# Nanobody substitutions against a GyrI-like domain-containing protein

The target was a GyrI-like domain-containing protein from Bacillaceae.

Target sequence: MSYDILTLAAYRAIGLKWEGTFSEIVPNLKNVIQQMEDRADELEHKINSNIQLGLSYHTIENGFVHYAVYEVSEEQEIPDGMMEIKVPERTYV

Starting nanobody, numbered sequentially: QVQLQESGGGLVQPGGSLRLSCAASGSVFGIVFMGWYRQPPGKQREWVATILSDGRTPYADSVKGRFAISRDNAKNTVYLQMNDLKPEDTAVYYCNAFKGNTLSWGQGTQVTVSS

Folding the sequences together gives this model.
């Protein structure tokens, strides 16, 4: 019997928030994701500038909240309209 | 990449029933939600129903009480049971899945409700 344990360290990310209903997804979610790609150069200290992360949360009825973000290595000035999120350490089996 | 394959469409009389299937394959771990949209003739694609990773199943008002979405996790397949079908339900039905930053779509399956 074998198994894998994966622990992902806590990290910091900065980017754009999208919030909406499932009926609003097309085309609005893709536009926010594209907007974050277009504005990626506004961020300093990206861990991997070629990888945009998507973080989704089911905190609204008939929809969800989505963060289109880049992981960053340290605090920095937050560009207009963006926000920072801190993602806690997670362990996977 | 998530690949989606719909099946189960067809021609049905008003008041009839159909069950659509959407089989997901590829990198299916981490799918946030799966759902159904439809595109009636000459109209924009509109939301029908969603099944969330936590099991909740929201529906558009136009289909509540007539349509039921469900999932078989062992088969990575989502179903849409459509009852009491009306001519207004005629559309191409598309399955989708959202994972990471990508909204994936199937090819669509035609449902035609006509006498």
């Amino acid at each position: 019997m074998s198994y894998d344990i994966l622990t992902l360290a806590a990290y910091r990310a900065i980017g754009l928030k999208w919030e909406g209903t499932f009926s609003e997804i097309v085309p609005n979610l893709k536009n926010v994701i594209q907007q974050m790609e277009d504005r990626a150069d506004e961020l300093e200290h990206k861990i991997n500038s070629n990888i945009q992360l998507g973080l989704s949360y089911h905190t609204i009825e008939n929809g969800f909240v989505h963060y289109a973000v880049y992981e960053v290595s340290e605090e920095q000035e937050i560009p207009d309209g963006m926000m920072e999120i801190k993602v806690p350490e997670r362990t996977y089996v | 990449q998530v690949q989606l394959q719909e099946s189960g469409g067809g021609l049905v009389q008003p008041g009839g029933s159909l069950r659509l299937s959407c089989a997901a394959s590829g990198s299916v771990f981490g799918i946030v939600f799966m759902g159904w949209y439809r595109q009636p003739p000459g109209k924009q694609r509109e939301w029908v129903a969603t099944i969330l990773s936590d099991g909740r199943t929201p529906y558009a008002d136009s289909v509540k009480g007539r349509f039921a979405i469900s999932r078989d996790n062992a088969k990575n397949t989502v179903y849409l049971q459509m009852n009491d079908l009306k001519p207004e339900d005629t559309a191409v039905y598309y399955c989708n899945a959202f994972k990471g930053n990508t909204l994936s779509w199937g090819q669509g399956t035609q449902v035609t409700v006509s006498s």

Every binding outcome comes from a predicted interface, so structures and outcomes alike were computed, not measured.

## Phe33Arg

The Phe33Arg variant was predicted to bind far less strongly than the starting design, the first reference. In CDR1, Phe33 had rested against target Phe22, Ile25 and Phe64. With arginine, the binder could not be placed reliably, probably because this hydrophobic patch accommodates a charge poorly.

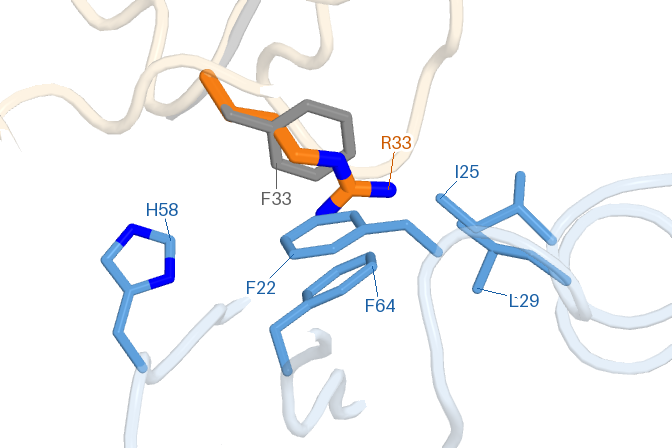
Phe33Arg overlaid on the reference pose, with the old side chain gray, the new one orange, and target Phe22, Ile25, Leu29, His58 and Phe64 blue. Here and below, any dashes link polar atoms that lie close in one sampled model; only those that persist from model to model count as bonds in the text.

## Gly100Tyr

Against the reference, Gly100Tyr lost on predicted binding. The CDR3 glycine had grazed target Gly54 and His66, and tyrosine added only glancing contacts with target Ile51, Gln52 and Leu53. Binder Asn101 lost its hydrogen bond to the target Gln52 backbone, suggesting that the ring disturbed the loop.

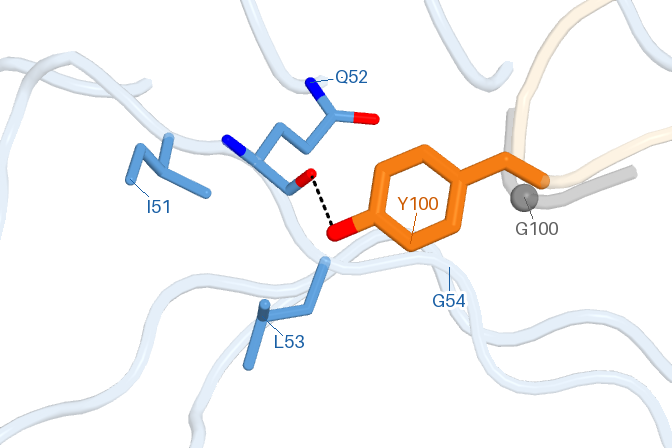
Gly100Tyr beside target Ile51, Gln52, Leu53 and Gly54.

## Leu52Trp and Arg56Asn

With Leu52Trp and Arg56Asn, recognition of the target was expected to improve. In CDR2, Leu52 had touched target Phe22 and His58, while the broader tryptophan also reached target Ser56, Tyr57 and Phe64. Binder Asn56 lay against target His58, replacing arginine's hydrogen bond to that residue's backbone, and binder Asp54 gained packing and a hydrogen bond with the same histidine. Both substitutions entered the reference.

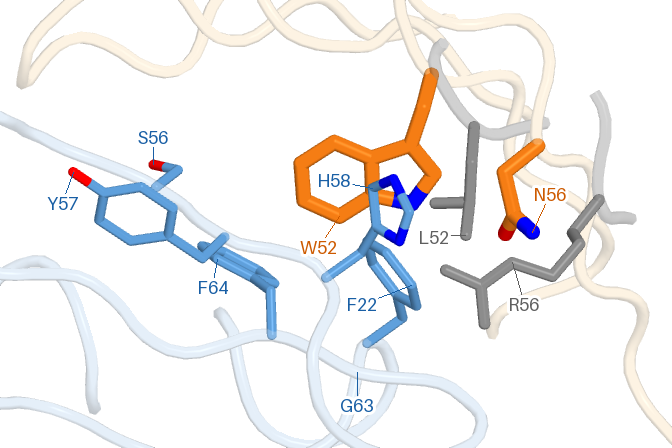
Leu52Trp and Arg56Asn with target Phe22, Ser56, Tyr57, His58 and Phe64.

## Pro58Glu and Phe98Tyr

The variant carrying Pro58Glu and Phe98Tyr was predicted to bind much more weakly than the reference. In CDR2, glutamate replaced proline's faint contacts with hydrogen bonds to target His58 and the Asn62 backbone. In CDR3, tyrosine hydrogen-bonded to target His66 but gave up target Phe64. Binder Asp54 also lost target His58. Burying the new polar groups may have cost more than their bonds returned, though neither substitution was tested alone.

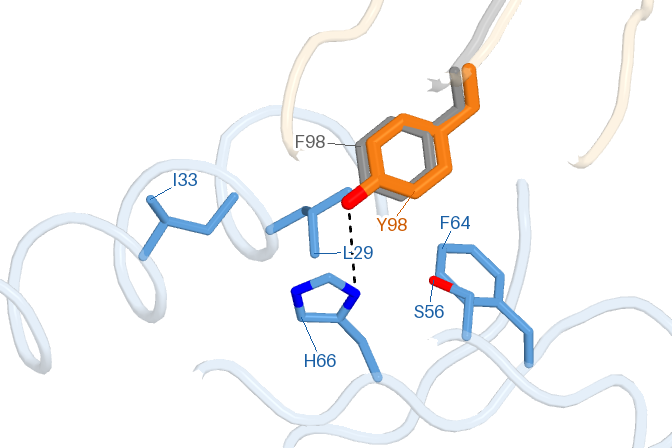
Phe98Tyr among target Leu29, Ile33, Phe64 and His66.

## Asp54Pro

Asp54Pro roughly tied with the reference on predicted binding and was not kept. This CDR2 position lost its hydrogen bond and packing with target His58. Binder Asn56 and Pro58 picked up similar contacts with that histidine, which may have compensated.

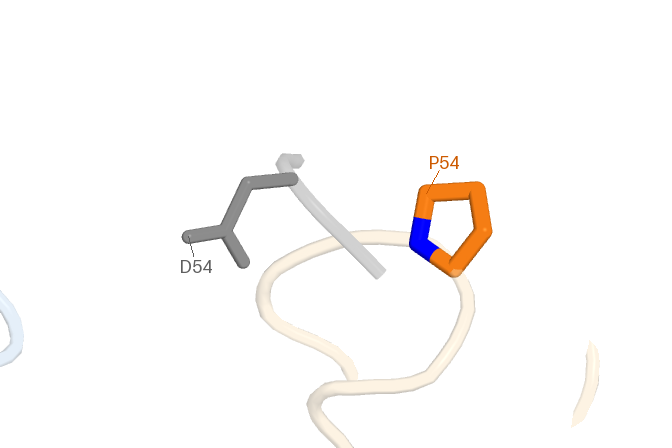
Asp54Pro, with the reference binder overlaid on the variant's pose.

## Trp52Phe

With Trp52Phe, recognition was expected to deteriorate sharply. The smaller ring retained target Phe22, His58 and Phe64 but no longer reached Ser56 or Tyr57. Hydrogen bonds from binder Asp54 to target His58 and from binder Asn101 to the target Leu53 backbone also disappeared. An aromatic ring alone was apparently insufficient.

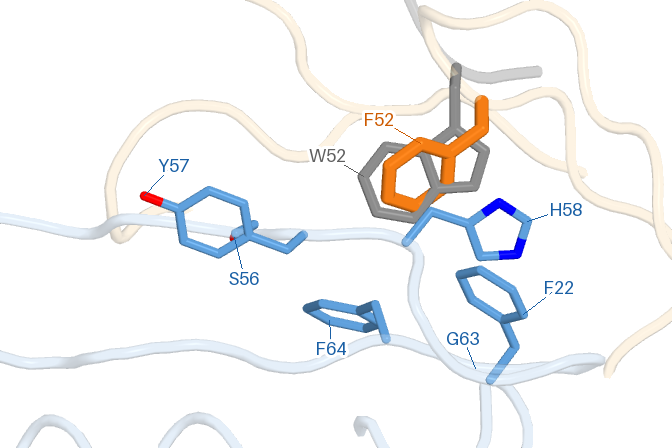
Trp52Phe with target Phe22, Ser56, Tyr57, His58 and Phe64.

## Trp52Leu and Asn56Lys

The variant combining Trp52Leu and Asn56Lys was predicted to bind less strongly than the reference. Leucine reached only target Phe22 and His58. Lysine formed no lasting contact, whereas asparagine had leaned on target His58, so both positions covered less of the target.

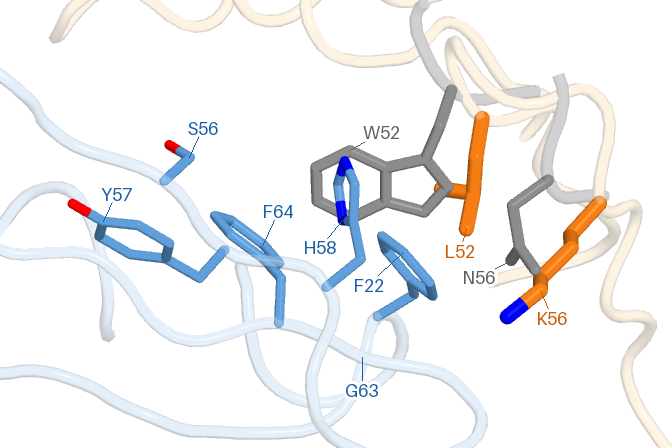
Trp52Leu and Asn56Lys near target Phe22, Tyr57, His58 and Phe64.

## Trp52Ile

Against the reference, Trp52Ile lost on computed binding. Isoleucine kept target Phe22 and His58 but missed Ser56, Tyr57 and Phe64 on the target's strands. A compact hydrophobic side chain probably could not span the surface that tryptophan had covered.

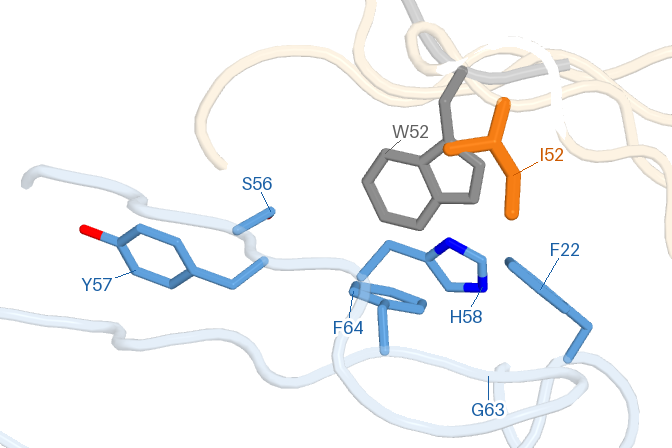
Trp52Ile with target Phe22, Ser56, Tyr57, His58 and Phe64.

## Trp52Leu

With Trp52Leu alone, recognition was expected to deteriorate. Contacts with target Ser56, Tyr57 and Phe64 again vanished. Because binder Asn56 remained, this variant isolated a benefit from tryptophan. Its broad indole ring plausibly explained its lead over all three smaller residues, although the contacts did not clearly show why phenylalanine fared worst.

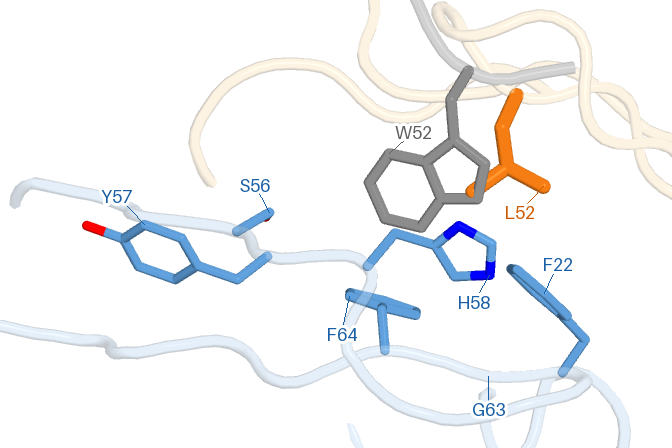
Trp52Leu with target Phe22, Ser56, Tyr57, His58 and Phe64.

## Lys99Ala

The Lys99Ala variant was predicted to bind more strongly than the reference, and replaced it. Neither residue at this CDR3 position made a persistent target contact, so the effect was probably indirect. Binder Phe33 gained target Ile25, binder Trp105 gained target Val26, and binder Phe98 exchanged target Phe64 for Ile33. This repacking may have outweighed binder Asn101's lost hydrogen bonds to the target backbone at Gln52 and Leu53.

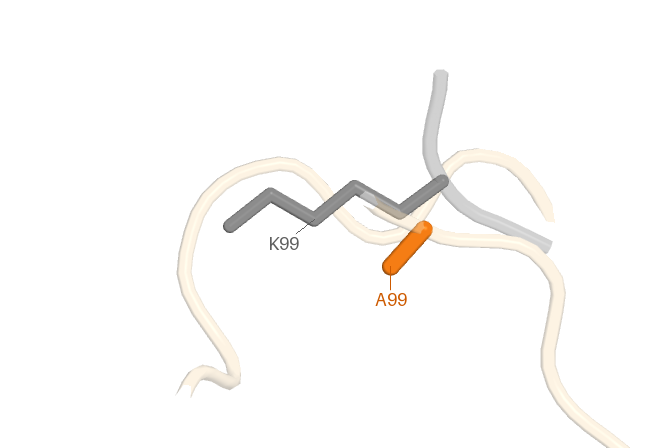
Close-up of Lys99Ala in the binder.

## Tyr59Pro

Against the new reference, Tyr59Pro lost heavily on predicted binding. Both residues merely brushed target Asn62, so the contacts did not explain the drop. Proline restricts the backbone and lacks an amide hydrogen, which may have strained this end of CDR2.

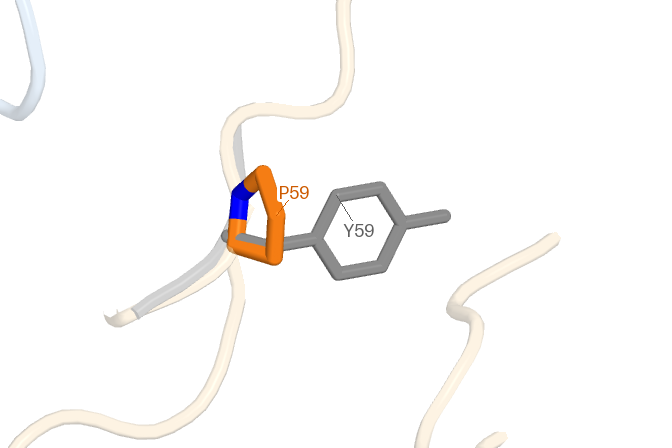
Close-up of Tyr59Pro in the binder.

## Val32His and Pro58Asn

With Val32His and Pro58Asn, recognition was expected to worsen greatly. Faint contacts became firmer, with histidine against target Ser56 and asparagine against target Phe22, while binder Asp54 lost its packing with target His58. The contacts offered no clear explanation, although polar replacements for two nonpolar residues may have been costly to bury.

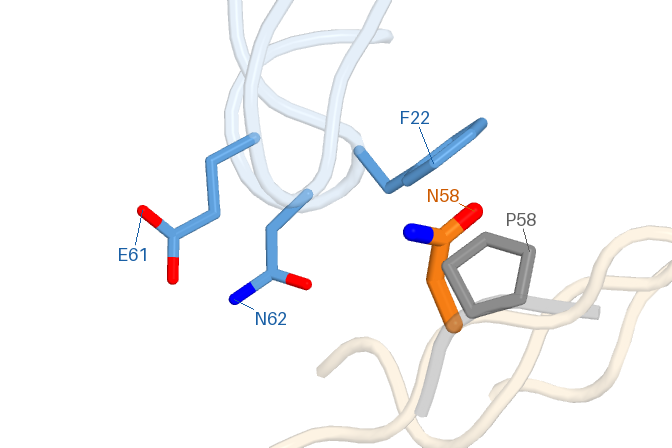
Pro58Asn beside target Phe22, Glu61 and Asn62.

## Phe33Leu

The Phe33Leu variant was predicted to bind far less strongly than the reference. Phenylalanine had bridged target Phe22, Ile25 and Phe64, whereas leucine only skimmed Phe22. This patch seemed to need the reach and flat face of the ring as well as its hydrophobicity.

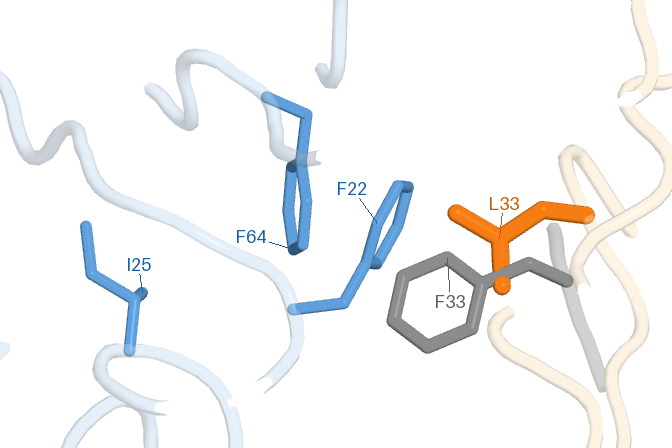
Phe33Leu with target Phe22, Ile25 and Phe64.

## Leu103His

Leu103His fell well behind the reference on modelled binding. Both side chains at this CDR3 position lay against target Ile25. Binder Tyr37 lost its packing with target Phe22, while binder Asn101 gained a hydrogen bond to target His66. The polar imidazole was probably a poorer partner for isoleucine than leucine had been.

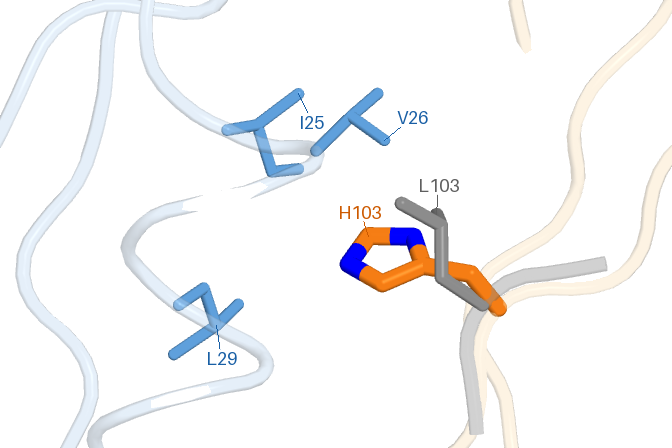
Leu103His beside target Ile25, Val26 and Leu29.

## Phe98Tyr and Leu103Lys

With Phe98Tyr and Leu103Lys, recognition was expected to deteriorate severely. Binder Phe98 had contacted target Leu29, Ile33 and His66, and binder Leu103 had contacted target Ile25. The variant yielded no dependable model of the complex. Bringing a hydroxyl and a charge to this largely nonpolar surface was a plausible cause, but their effects could not be separated.

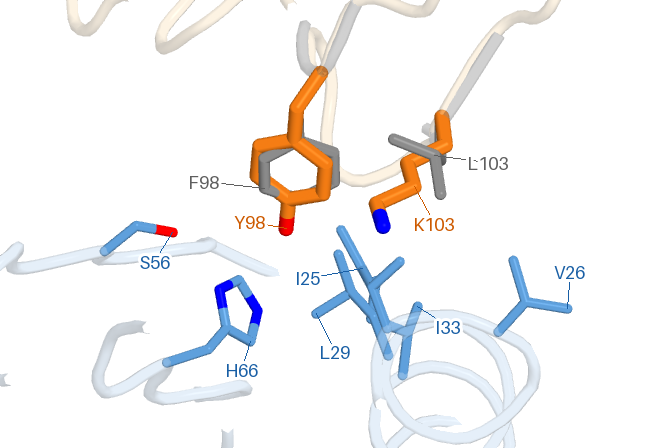
Phe98Tyr and Leu103Lys overlaid on the reference pose, near target Ile25, Leu29, Ile33 and His66.

## Phe98Leu

The Phe98Leu variant was predicted to bind more strongly than the reference and was carried forward. Leucine kept target Leu29 and traded target Ile33 and His66 for Phe64, while binder Asn101 gained a hydrogen bond to target His66. The smaller side chain may have fitted the hydrophobic patch better while leaving room for that bond.

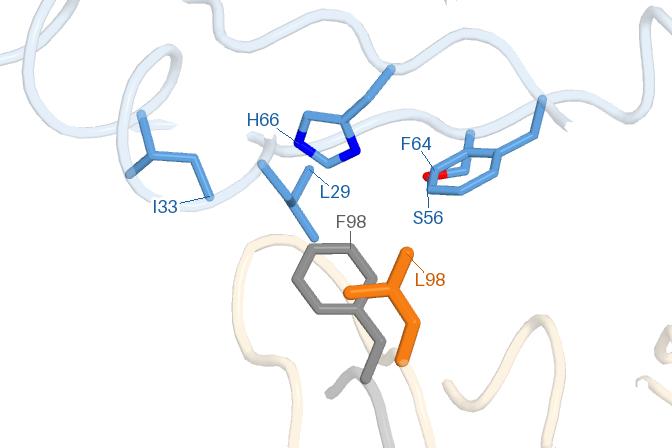
Phe98Leu among target Leu29, Ile33, Phe64 and His66.

## Phe33Thr

Against this reference, Phe33Thr lost on predicted binding. Threonine maintained none of the ring's contacts with target Phe22, Ile25 and Phe64, and binder Leu98 parted from target Leu29. The short, polar side chain probably left the patch underfilled.

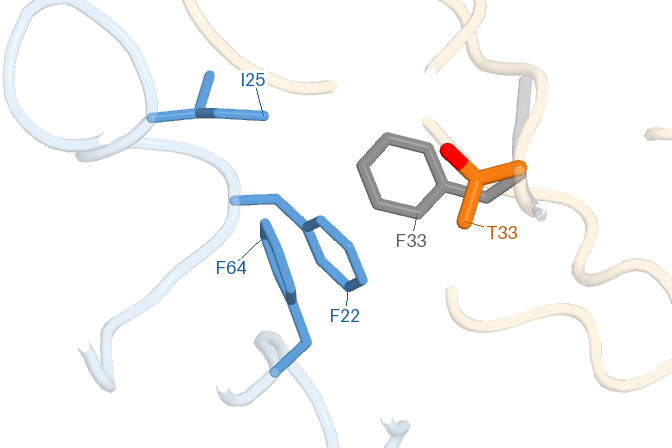
Phe33Thr with target Phe22, Ile25 and Phe64.

## Trp52Leu and Pro58Tyr

With Trp52Leu and Pro58Tyr, recognition was expected to decline steeply. Leucine gave up target Tyr57, Phe64 and a hydrogen bond to His58. Tyrosine met target Phe22 and Asn62, where proline had met target His58, and binder Tyr37 lost its packing with target Phe22 and Ile25. Trp52Leu had already been unfavorable alone, so tyrosine's share remained uncertain.

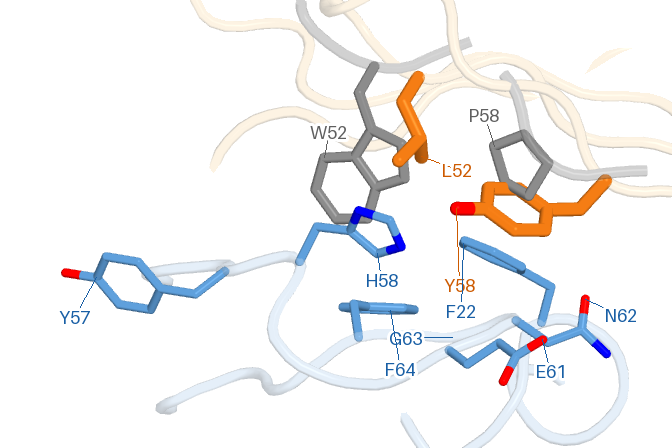
Trp52Leu and Pro58Tyr near target Phe22, Tyr57, His58, Asn62 and Phe64.

## Final design: Leu52Trp, Arg56Asn, Phe98Leu and Lys99Ala

The best design carried these four substitutions. Its interface was modelled with confidence, and its predicted binding was far better than the starting nanobody's.

Final sequence: QVQLQESGGGLVQPGGSLRLSCAASGSVFGIVFMGWYRQPPGKQREWVATIWSDGNTPYADSVKGRFAISRDNAKNTVYLQMNDLKPEDTAVYYCNALAGNTLSWGQGTQVTVSS

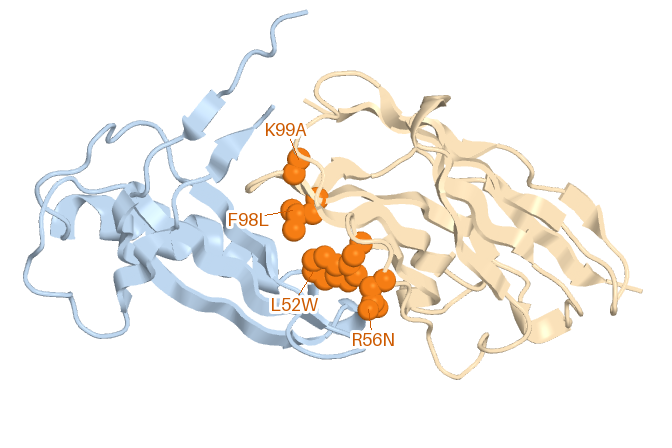
The final complex, with the target pale blue, the binder pale orange and the substituted side chains as orange spheres.

## What the target wants from a binder

The predictions favored hydrophobic coverage of target Phe22, Ile25, Leu29 and Phe64. On the binder, that meant phenylalanine at 33, leucine at 98 and 103, and tryptophan at 52, which also reached target Tyr57 and His58. Binder Tyr37, Trp47 and Thr50 helped surround target Phe22, and binder Asn101 hydrogen-bonded to target Gln52 and His66, although these positions were never varied. Alanine was preferred to lysine at binder position 99, and position 54 tolerated proline.

The predictions disfavored smaller residues at binder position 52, arginine, leucine or threonine at 33, proline at 59 and tyrosine at 100. Variants that put polar groups at 98 or 103, or replaced binder Pro58, also fared much worse, though only Leu103His was tested alone. Extra hydrogen bonds did not reliably help, and well-fitted nonpolar packing appeared to matter more.